The target was a bacterial DUF3791 domain-containing protein, or possibly one domain of it: MDGEVLEKVYQERLEERIIAYLAQVRKCSLEEAMDLYYQSKLADKIHEGVEGIQYLDYKVLVQILEETELSAKHS

The starting binder was an antibody Fv: VH: QVQLVQSGAEVKKPGASVKVSCKAFGYTFTNPPMHWVRQAPGQGLEWVGWIYPPLDSINYAQKFQGRVTMTRDTSISTAYMELSRLRSDDTAVYYCARSEGPGAAMAIWGQGTMVTVSS VL: DIQMTQSPSSVSASVGDRVTIACRASESIDKALNWYQQRPGKAPQLLIYAASNLESGVPSRFSGSGSGTDFTLTINSLQPEDFATYYCQQGSLLPVTFGGGTKLEIK

Predicted complex (target, then binder):
């Protein structure tokens, strides 16, 4: 019980950090960043708990999201 | 317990390529990032890059971009790093390492593969 | 890229001493900092992850602290087997980067 509650809290805090950082990097609103994140394959994998990806740093996860799913510009 | 075993030492001439393998043994149901880190004789640790297939992520340090390719063969639990157009300052021990948890902590390391580049 | 500056580059100390090693990041990495011990001829071994958590099997005389940009590794009551080189490493942002290392020599 305690482990399941802590894991859910961990995932929610992770997602908040991803969204805030994504908004910062893309210089967009939090609402726009939420839309980008929740429509992503990354969000699906974090919710499923696939391969421990929820334990990667939130900034690294945003870099991966930008690189693999968003047409983040360059360079 | 997961164990990483790397291929044997290589001696190469400048301009050649080298491909180092890293085979995972033990229960490997998870698929964490696999990093490659090198260390020139008497020098510090230098990250080469990683492969993380669950997110389709491959990332190389800029100095290796265009010369390194990281791949894996899941059927034999083996990761590979190929470095091309070798030069003498590529002489180093090359490690594979798995990271788990926050901050990309590399808890499991291969034994290292010495690659010597000389004429 | 996040640059990791480690100091001192070497330190000489006696058995029983308390030793601290500093690591500074060029920008905030929150707590995404790890410490490694490397004995001559061996692969690095993880000591501390996420700034302050001891890896399983690491003696309690090792401790880590810090957040943001300034971090320390502390060895209380130095033992002869602690003679090694120590590296910090950030994993907050790709590419992953290491400090330059601190060689600990026992007097």

Binder residues carry the prefix VH or VL, and numbering is sequential along each chain shown. The site was largely helical, with a loop at target V50, E51 and G52 and another at L56 and D57. It offered hydrophobic side chains, including L42, I53, L56, V60 and I64, alongside polar and charged ones such as K45, K59, Q63 and E67.

In the starting design, CDR-H2 covered much of the hydrophobic surface through VH W50, Y52, L55 and S57, while VL L93 and L94 of CDR-L3 lay against target K59, V60 and Q63. Backbone hydrogen bonds linked VH N31 to target E51 and VH P54 to target K45. All structures and binding effects described here were computed, and none should be taken as an experimental result. Each variant was made from the best design up to that point, called the reference, and compared with it.

## VH Y52P

VH Y52 in CDR-H2 rested against target L56 and was swapped for proline. The variant was predicted to bind far worse, and the starting design remained the reference. The complex could not be modelled reliably, so its contacts were unknown. Removing the aromatic side chain was a likely cause, and proline may also have distorted the loop by restricting its backbone.

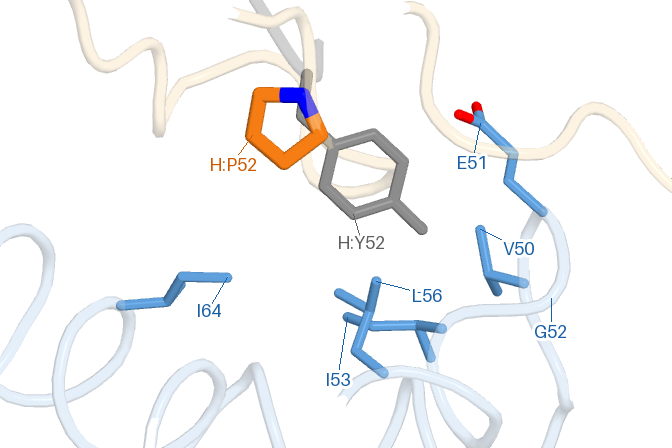
VH Y52P is shown with the old side chain in gray, the new one in orange, and target V50, E51, G52, I53, L56 and I64 in blue. Throughout, dashed lines are the polar contacts of just the one model drawn; the description keeps to bonds found in a majority of the models.

## VH S57L

Leucine replaced VH S57, a small CDR-H2 residue lying against target I64. This variant came out far behind in the prediction and was dropped. No dependable binding geometry emerged. Although leucine is chemically a natural partner for isoleucine, there may have been too little room for it between the loop and the target helix.

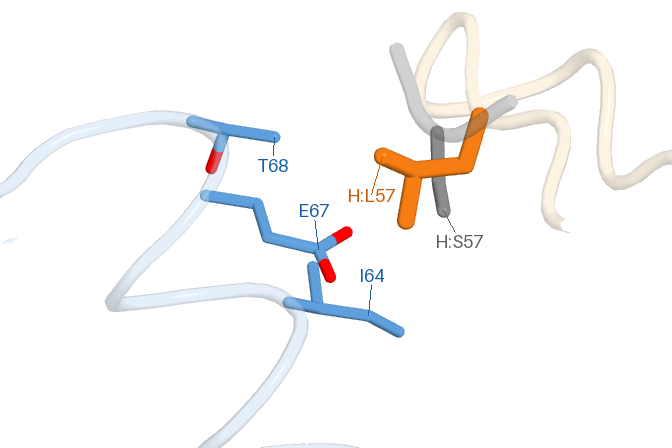
VH S57L is shown with target I64, E67 and T68.

## VH A107N

In CDR-H3, VH A107 had no persistent contact with the target and was changed to asparagine. The swap was predicted to be beneficial, and the variant became the reference. The asparagine made no lasting contact either, so the interface did not explain the gain. An indirect effect on the shape of CDR-H3 was one possibility.

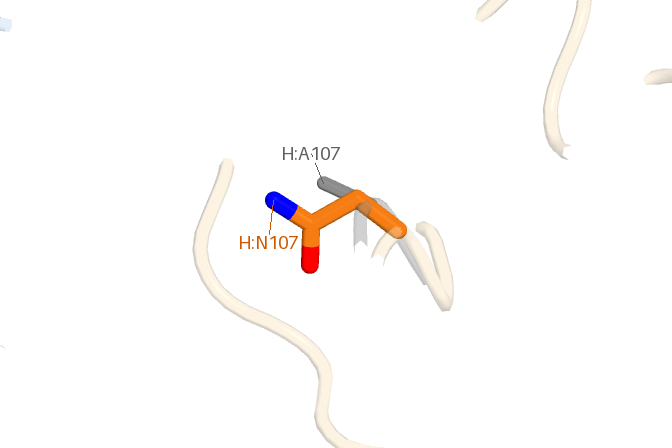
VH A107N is shown with no target residue near enough to draw.

## VL S92L

VL S92 in CDR-L3, which only grazed target D57, K59 and V60, was swapped for leucine. The modelled interaction got weaker, so serine stayed. The leucine packed against target D57 and K59, and VH G103 gained a backbone hydrogen bond to target D57. The added contact may have been of an unsuitable kind, because a hydrocarbon side chain can screen charged groups from water while offering them no polar partner.

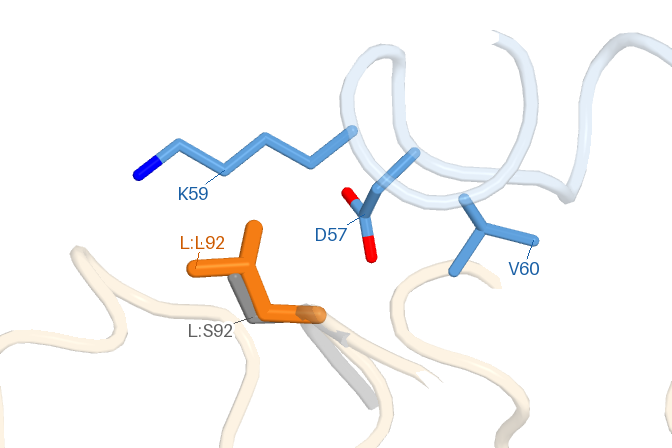
VL S92L is shown beside target D57, K59 and V60.

## VH P53E

Glutamate took the place of VH P53, which sat among the contact residues of CDR-H2 without steadily touching the target itself. The result was a better predicted binder, and the swap was carried forward with VH A107N. VH E53 also formed no regular contact, leaving no direct explanation. Replacing one of two consecutive prolines may have let the loop settle more comfortably, and glutamate is generally well suited to facing solvent.

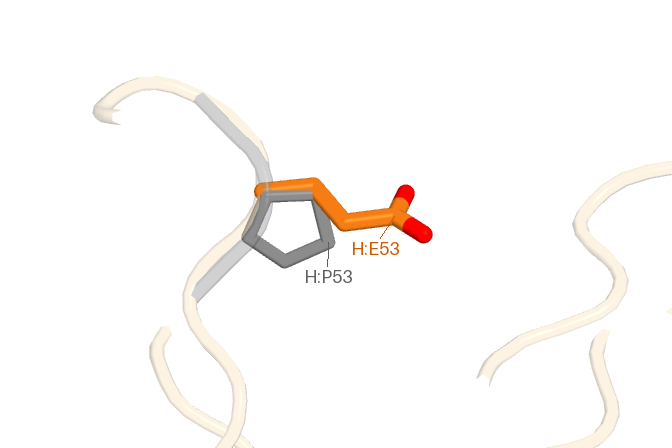
VH P53E is shown without target residues, as none lay close enough.

## VH A104L

VH A104 in CDR-H3 lightly touched target Y55 and was enlarged to leucine. This variant came out ahead in the prediction and became the reference, now carrying VH P53E, A104L and A107N.

The leucine brushed target L56 and V60 instead of Y55. Elsewhere, VH S57 gained a hydrogen bond to target E67, while the bond between the backbones of VH G103 and target Y55 was lost. Leucine plausibly suited the hydrophobic patch that VH W50 also used, but its contact was light, so the benefit may have come partly from the surrounding adjustments.

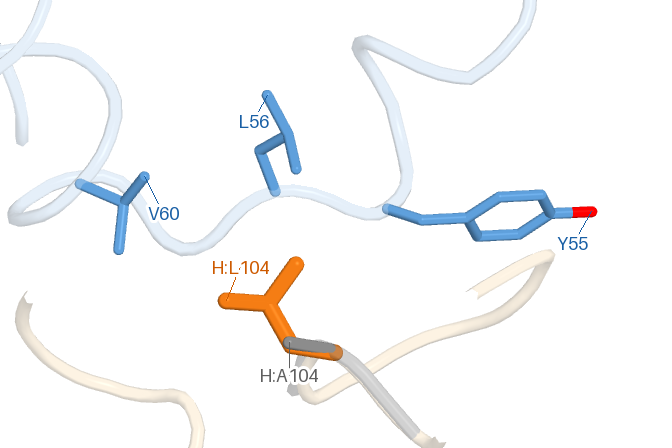
VH A104L is shown with target Y55, L56 and V60.

## VH Y52T

In the current reference, VH Y52 lay against target L56 and also hydrogen-bonded to the backbone of target E51 and I53. It was swapped for threonine. The modelled interaction became much weaker, and tyrosine was retained.

Threonine had no sustained contact with the target. VH L55 lost its packing against target L42 and K45, and VH P102 came away from target Y55. New contacts with target E51, a backbone hydrogen bond from VH N31 and packing by VH P54, did not compensate. Threonine has a hydroxyl but probably lacked the reach to place it at the target backbone, and the losses nearby suggested that tyrosine helped seat the wider interface.

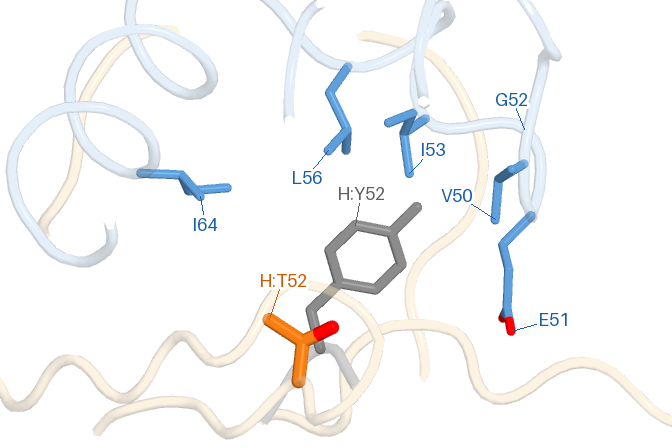
VH Y52T is shown with target V50 through I53, L56 and I64.

## VH D56T

Threonine replaced VH D56, a CDR-H2 residue in marginal contact with target K45 and T68. The swap was predicted to be neutral and was not kept. Threonine retained only the light touch on target T68. Giving up the negative charge near target K45 had no clear cost, which suggested that this charge pairing contributed little.

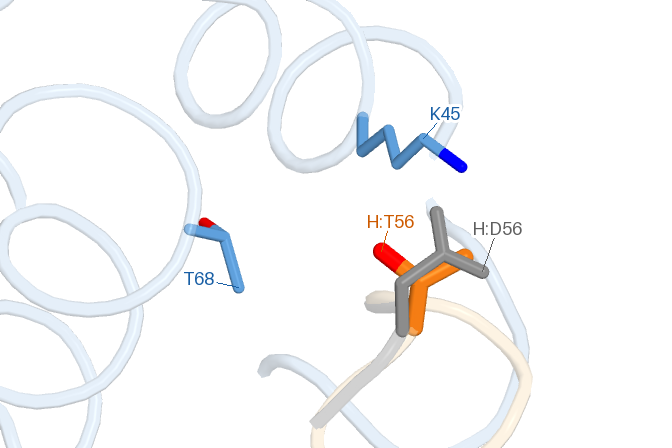
VH D56T is shown near target K45 and T68.

## VH N107Q

VH N107, the CDR-H3 asparagine introduced earlier, had no stable target contact and was lengthened to glutamine. Predicted binding was essentially unchanged, and the reference kept asparagine. Glutamine likewise did not engage the target. Whatever advantage the amide had over alanine here, it apparently did not depend on exact side-chain length. New packing between VH F29 and target E51 brought no evident benefit.

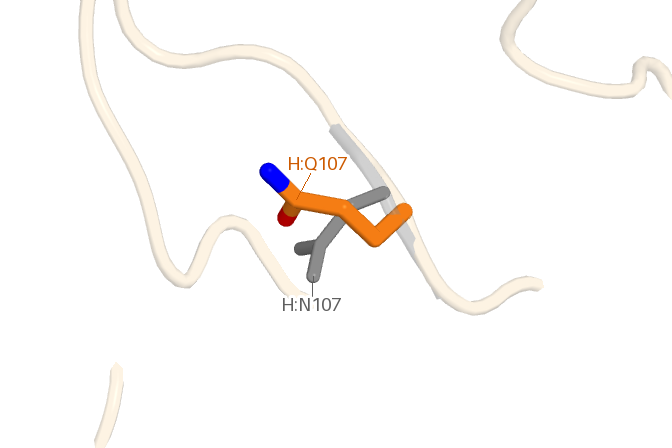
VH N107Q is shown with no target residue within drawing range.

## VL K31D

VL K31 in CDR-L1, which made no consistent contact with the target, was changed to aspartate. The variant came out about level in the prediction, and lysine stayed. Aspartate found no steady partner either. Tolerance of a full charge reversal suggested that this side chain mattered little to recognition.

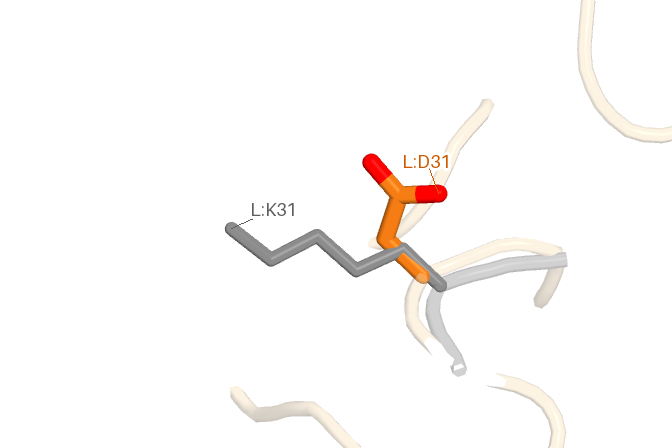
VL K31D is shown alone, with the target too distant to draw.

## VL L94N

VL L94 in CDR-L3 sat against target V60 and Q63 and formed a backbone hydrogen bond to the latter. It was swapped for asparagine. The variant was a poorer predicted binder and was set aside.

The backbone bond survived, and VL S28 gained one to target K59, but the packing at VL position 94 disappeared. Asparagine is fairly close to leucine in size, so the likely cost was the loss of nonpolar surface against target V60 and the aliphatic part of Q63.

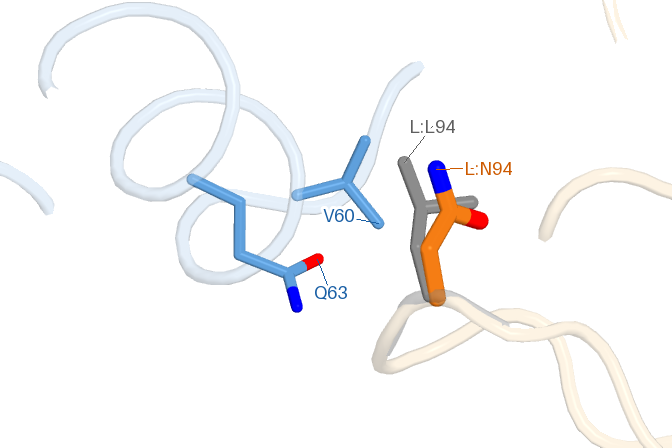
VL L94N is shown with target V60 and Q63.

## VL G91K

Lysine was introduced at VL G91, a CDR-L3 residue that skimmed target D57 and V60. The swap was predicted to be deleterious, so glycine remained.

Lysine made only glancing contact with target Y55, D57 and V60, with no salt bridge to the aspartate. VH L104 settled against target L56, and the like-charge approach between VL D30 and target D57 was relieved, but VH P102 lost its packing on target Y55. These mixed changes gave no clear explanation. A long side chain in place of glycine may have displaced the neighbouring CDR-H3.

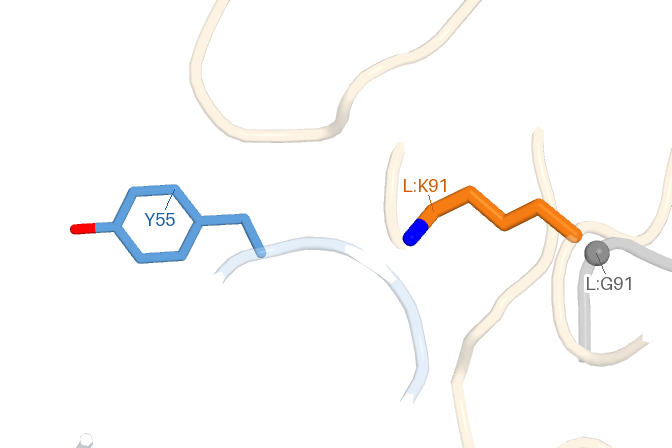
VL G91K is shown with target Y55.

## VH Y52N

Asparagine was tried at VH Y52, whose side chain contacted target L56 and bonded to the backbone of target E51 and I53. The variant fell far behind the reference in the prediction and was discarded.

Asparagine only brushed target L56 and I64. Packing was lost between VH W50 and target L56, VH L55 and target K45, and VH P102 and target Y55. As with threonine, VH N31 and P54 picked up contacts with target E51, and here VH N59 also hydrogen-bonded to target E67. Taken with proline and threonine, the result suggested that this position needed tyrosine's combination of a broad ring and a far-reaching hydroxyl, although no variant separated those features.

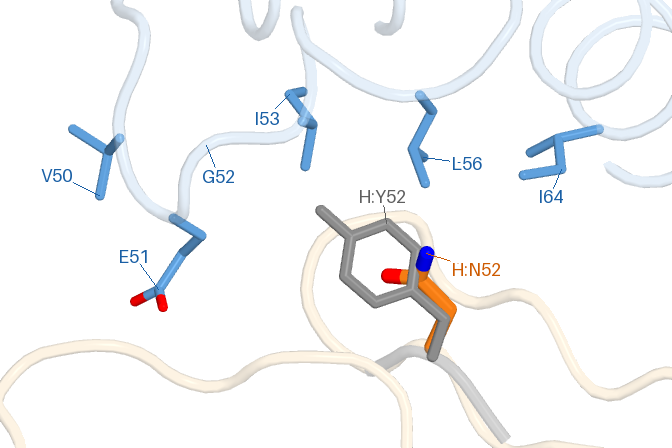
VH Y52N is shown with target residues including E51, I53, L56 and I64.

## VH S57A

VH S57, by now both touching target I64 and hydrogen-bonding to target E67, was trimmed to alanine. The modelled interaction stayed about as strong, and serine was kept. Alanine preserved the contact with target I64 without the hydrogen bond. Set beside the leucine variant, this implied that small size mattered more here than the hydroxyl.

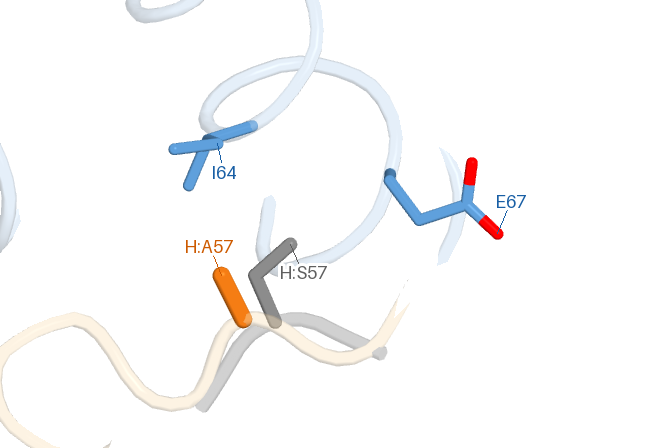
VH S57A is shown beside target I64 and E67.

## VH E100F

VH E100 in CDR-H3 made slight contact with target Y55 and was replaced by phenylalanine. The variant was predicted to bind much worse, leaving the reference unchanged. The new ring found no stable contact with the target, and VH W50 lost its packing against target L56. The glutamate's own faint contact hardly explained so large an effect. It may have supported the arrangement of the loops in a way that a bulky, uncharged ring could not.

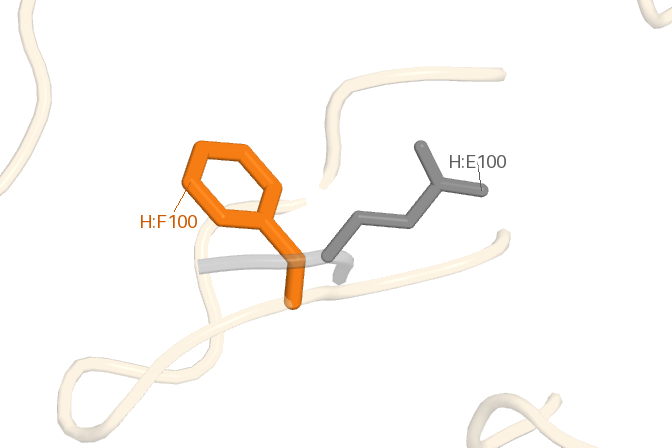
VH E100F is shown with no target residue close enough to include.

## VL S92H

Histidine replaced VL S92, the CDR-L3 serine in light contact with target D57, K59 and V60. The prediction showed no appreciable change, and the swap was not adopted. Histidine hydrogen-bonded to target D57 and packed against target D57, Y58 and K59. Its polar ring may have suited these charged surroundings better than leucine had, with the new interactions only repaying the cost of displacing water.

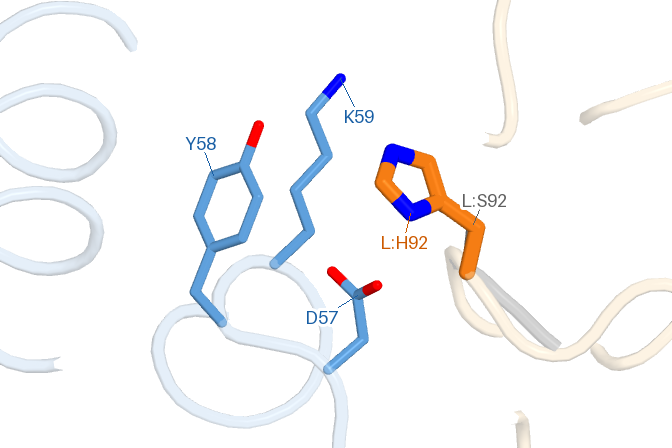
VL S92H is shown with target D57, Y58 and K59.

## VH L55D

VH L55 in CDR-H2 nestled among target L42, K45, I53 and I64 and was swapped for aspartate. The change was predicted to be strongly deleterious, and leucine stayed. The variant could not be placed on the target with confidence, so no new contacts could be assigned. Aspartate probably removed hydrophobic packing and put a charge on a mostly nonpolar surface, a penalty that nearby target K45 apparently could not offset.

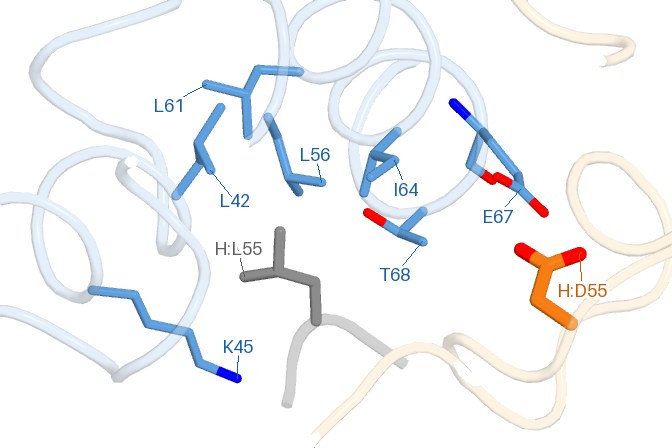
VH L55D is laid onto the reference pose, with target L42, K45, L56, L61, I64, E67 and T68.

## The final design and the target's preferences

The best design overall carried VH P53E, A104L and A107N: VH: QVQLVQSGAEVKKPGASVKVSCKAFGYTFTNPPMHWVRQAPGQGLEWVGWIYEPLDSINYAQKFQGRVTMTRDTSISTAYMELSRLRSDDTAVYYCARSEGPGLAMNIWGQGTMVTVSS VL: DIQMTQSPSSVSASVGDRVTIACRASESIDKALNWYQQRPGKAPQLLIYAASNLESGVPSRFSGSGSGTDFTLTINSLQPEDFATYYCQQGSLLPVTFGGGTKLEIK

It was predicted to bind far better than the starting design, with moderate confidence in the modelled interface.

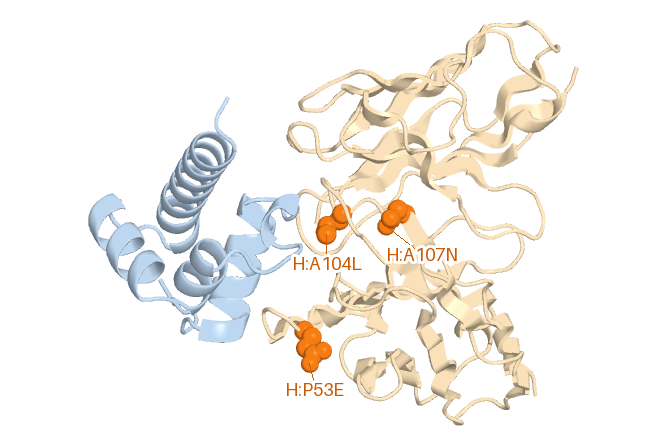
The whole final complex is shown with the target in pale blue, the binder in pale orange, and the side chains that differ from the start as orange spheres.

The predictions favored a binder that covered the target's hydrophobic surface with CDR-H2. That meant tyrosine at VH 52 to reach target L56 and the backbone of E51 and I53, a hydrophobic leucine at VH 55 against target L42, I53 and I64, and a small residue, serine or alanine, at VH 57. VH W50 spanned target L56, V60 and I64, though it was never varied. In CDR-L3, leucine was favored at VL 94 against target V60 and Q63, beside the untested VL L93.

The predicted gains came from around this core: leucine at VH 104 near target L56 and V60, and glutamate at VH 53 and an amide at VH 107, neither in steady contact with the target. VH 56 and VL 31 each tolerated a change of charge, and VL 92 accepted a polar histidine.

The predictions argued against proline or short polar residues at VH 52, a negative charge at VH 55, bulk at VH 57 and phenylalanine in place of VH E100. Less severely, they disfavored lysine at VL 91, leucine at VL 92 and asparagine at VL 94. Extra contacts around target D57 and K59 brought no predicted gain, and the models gave more weight to keeping the hydrophobic packing intact.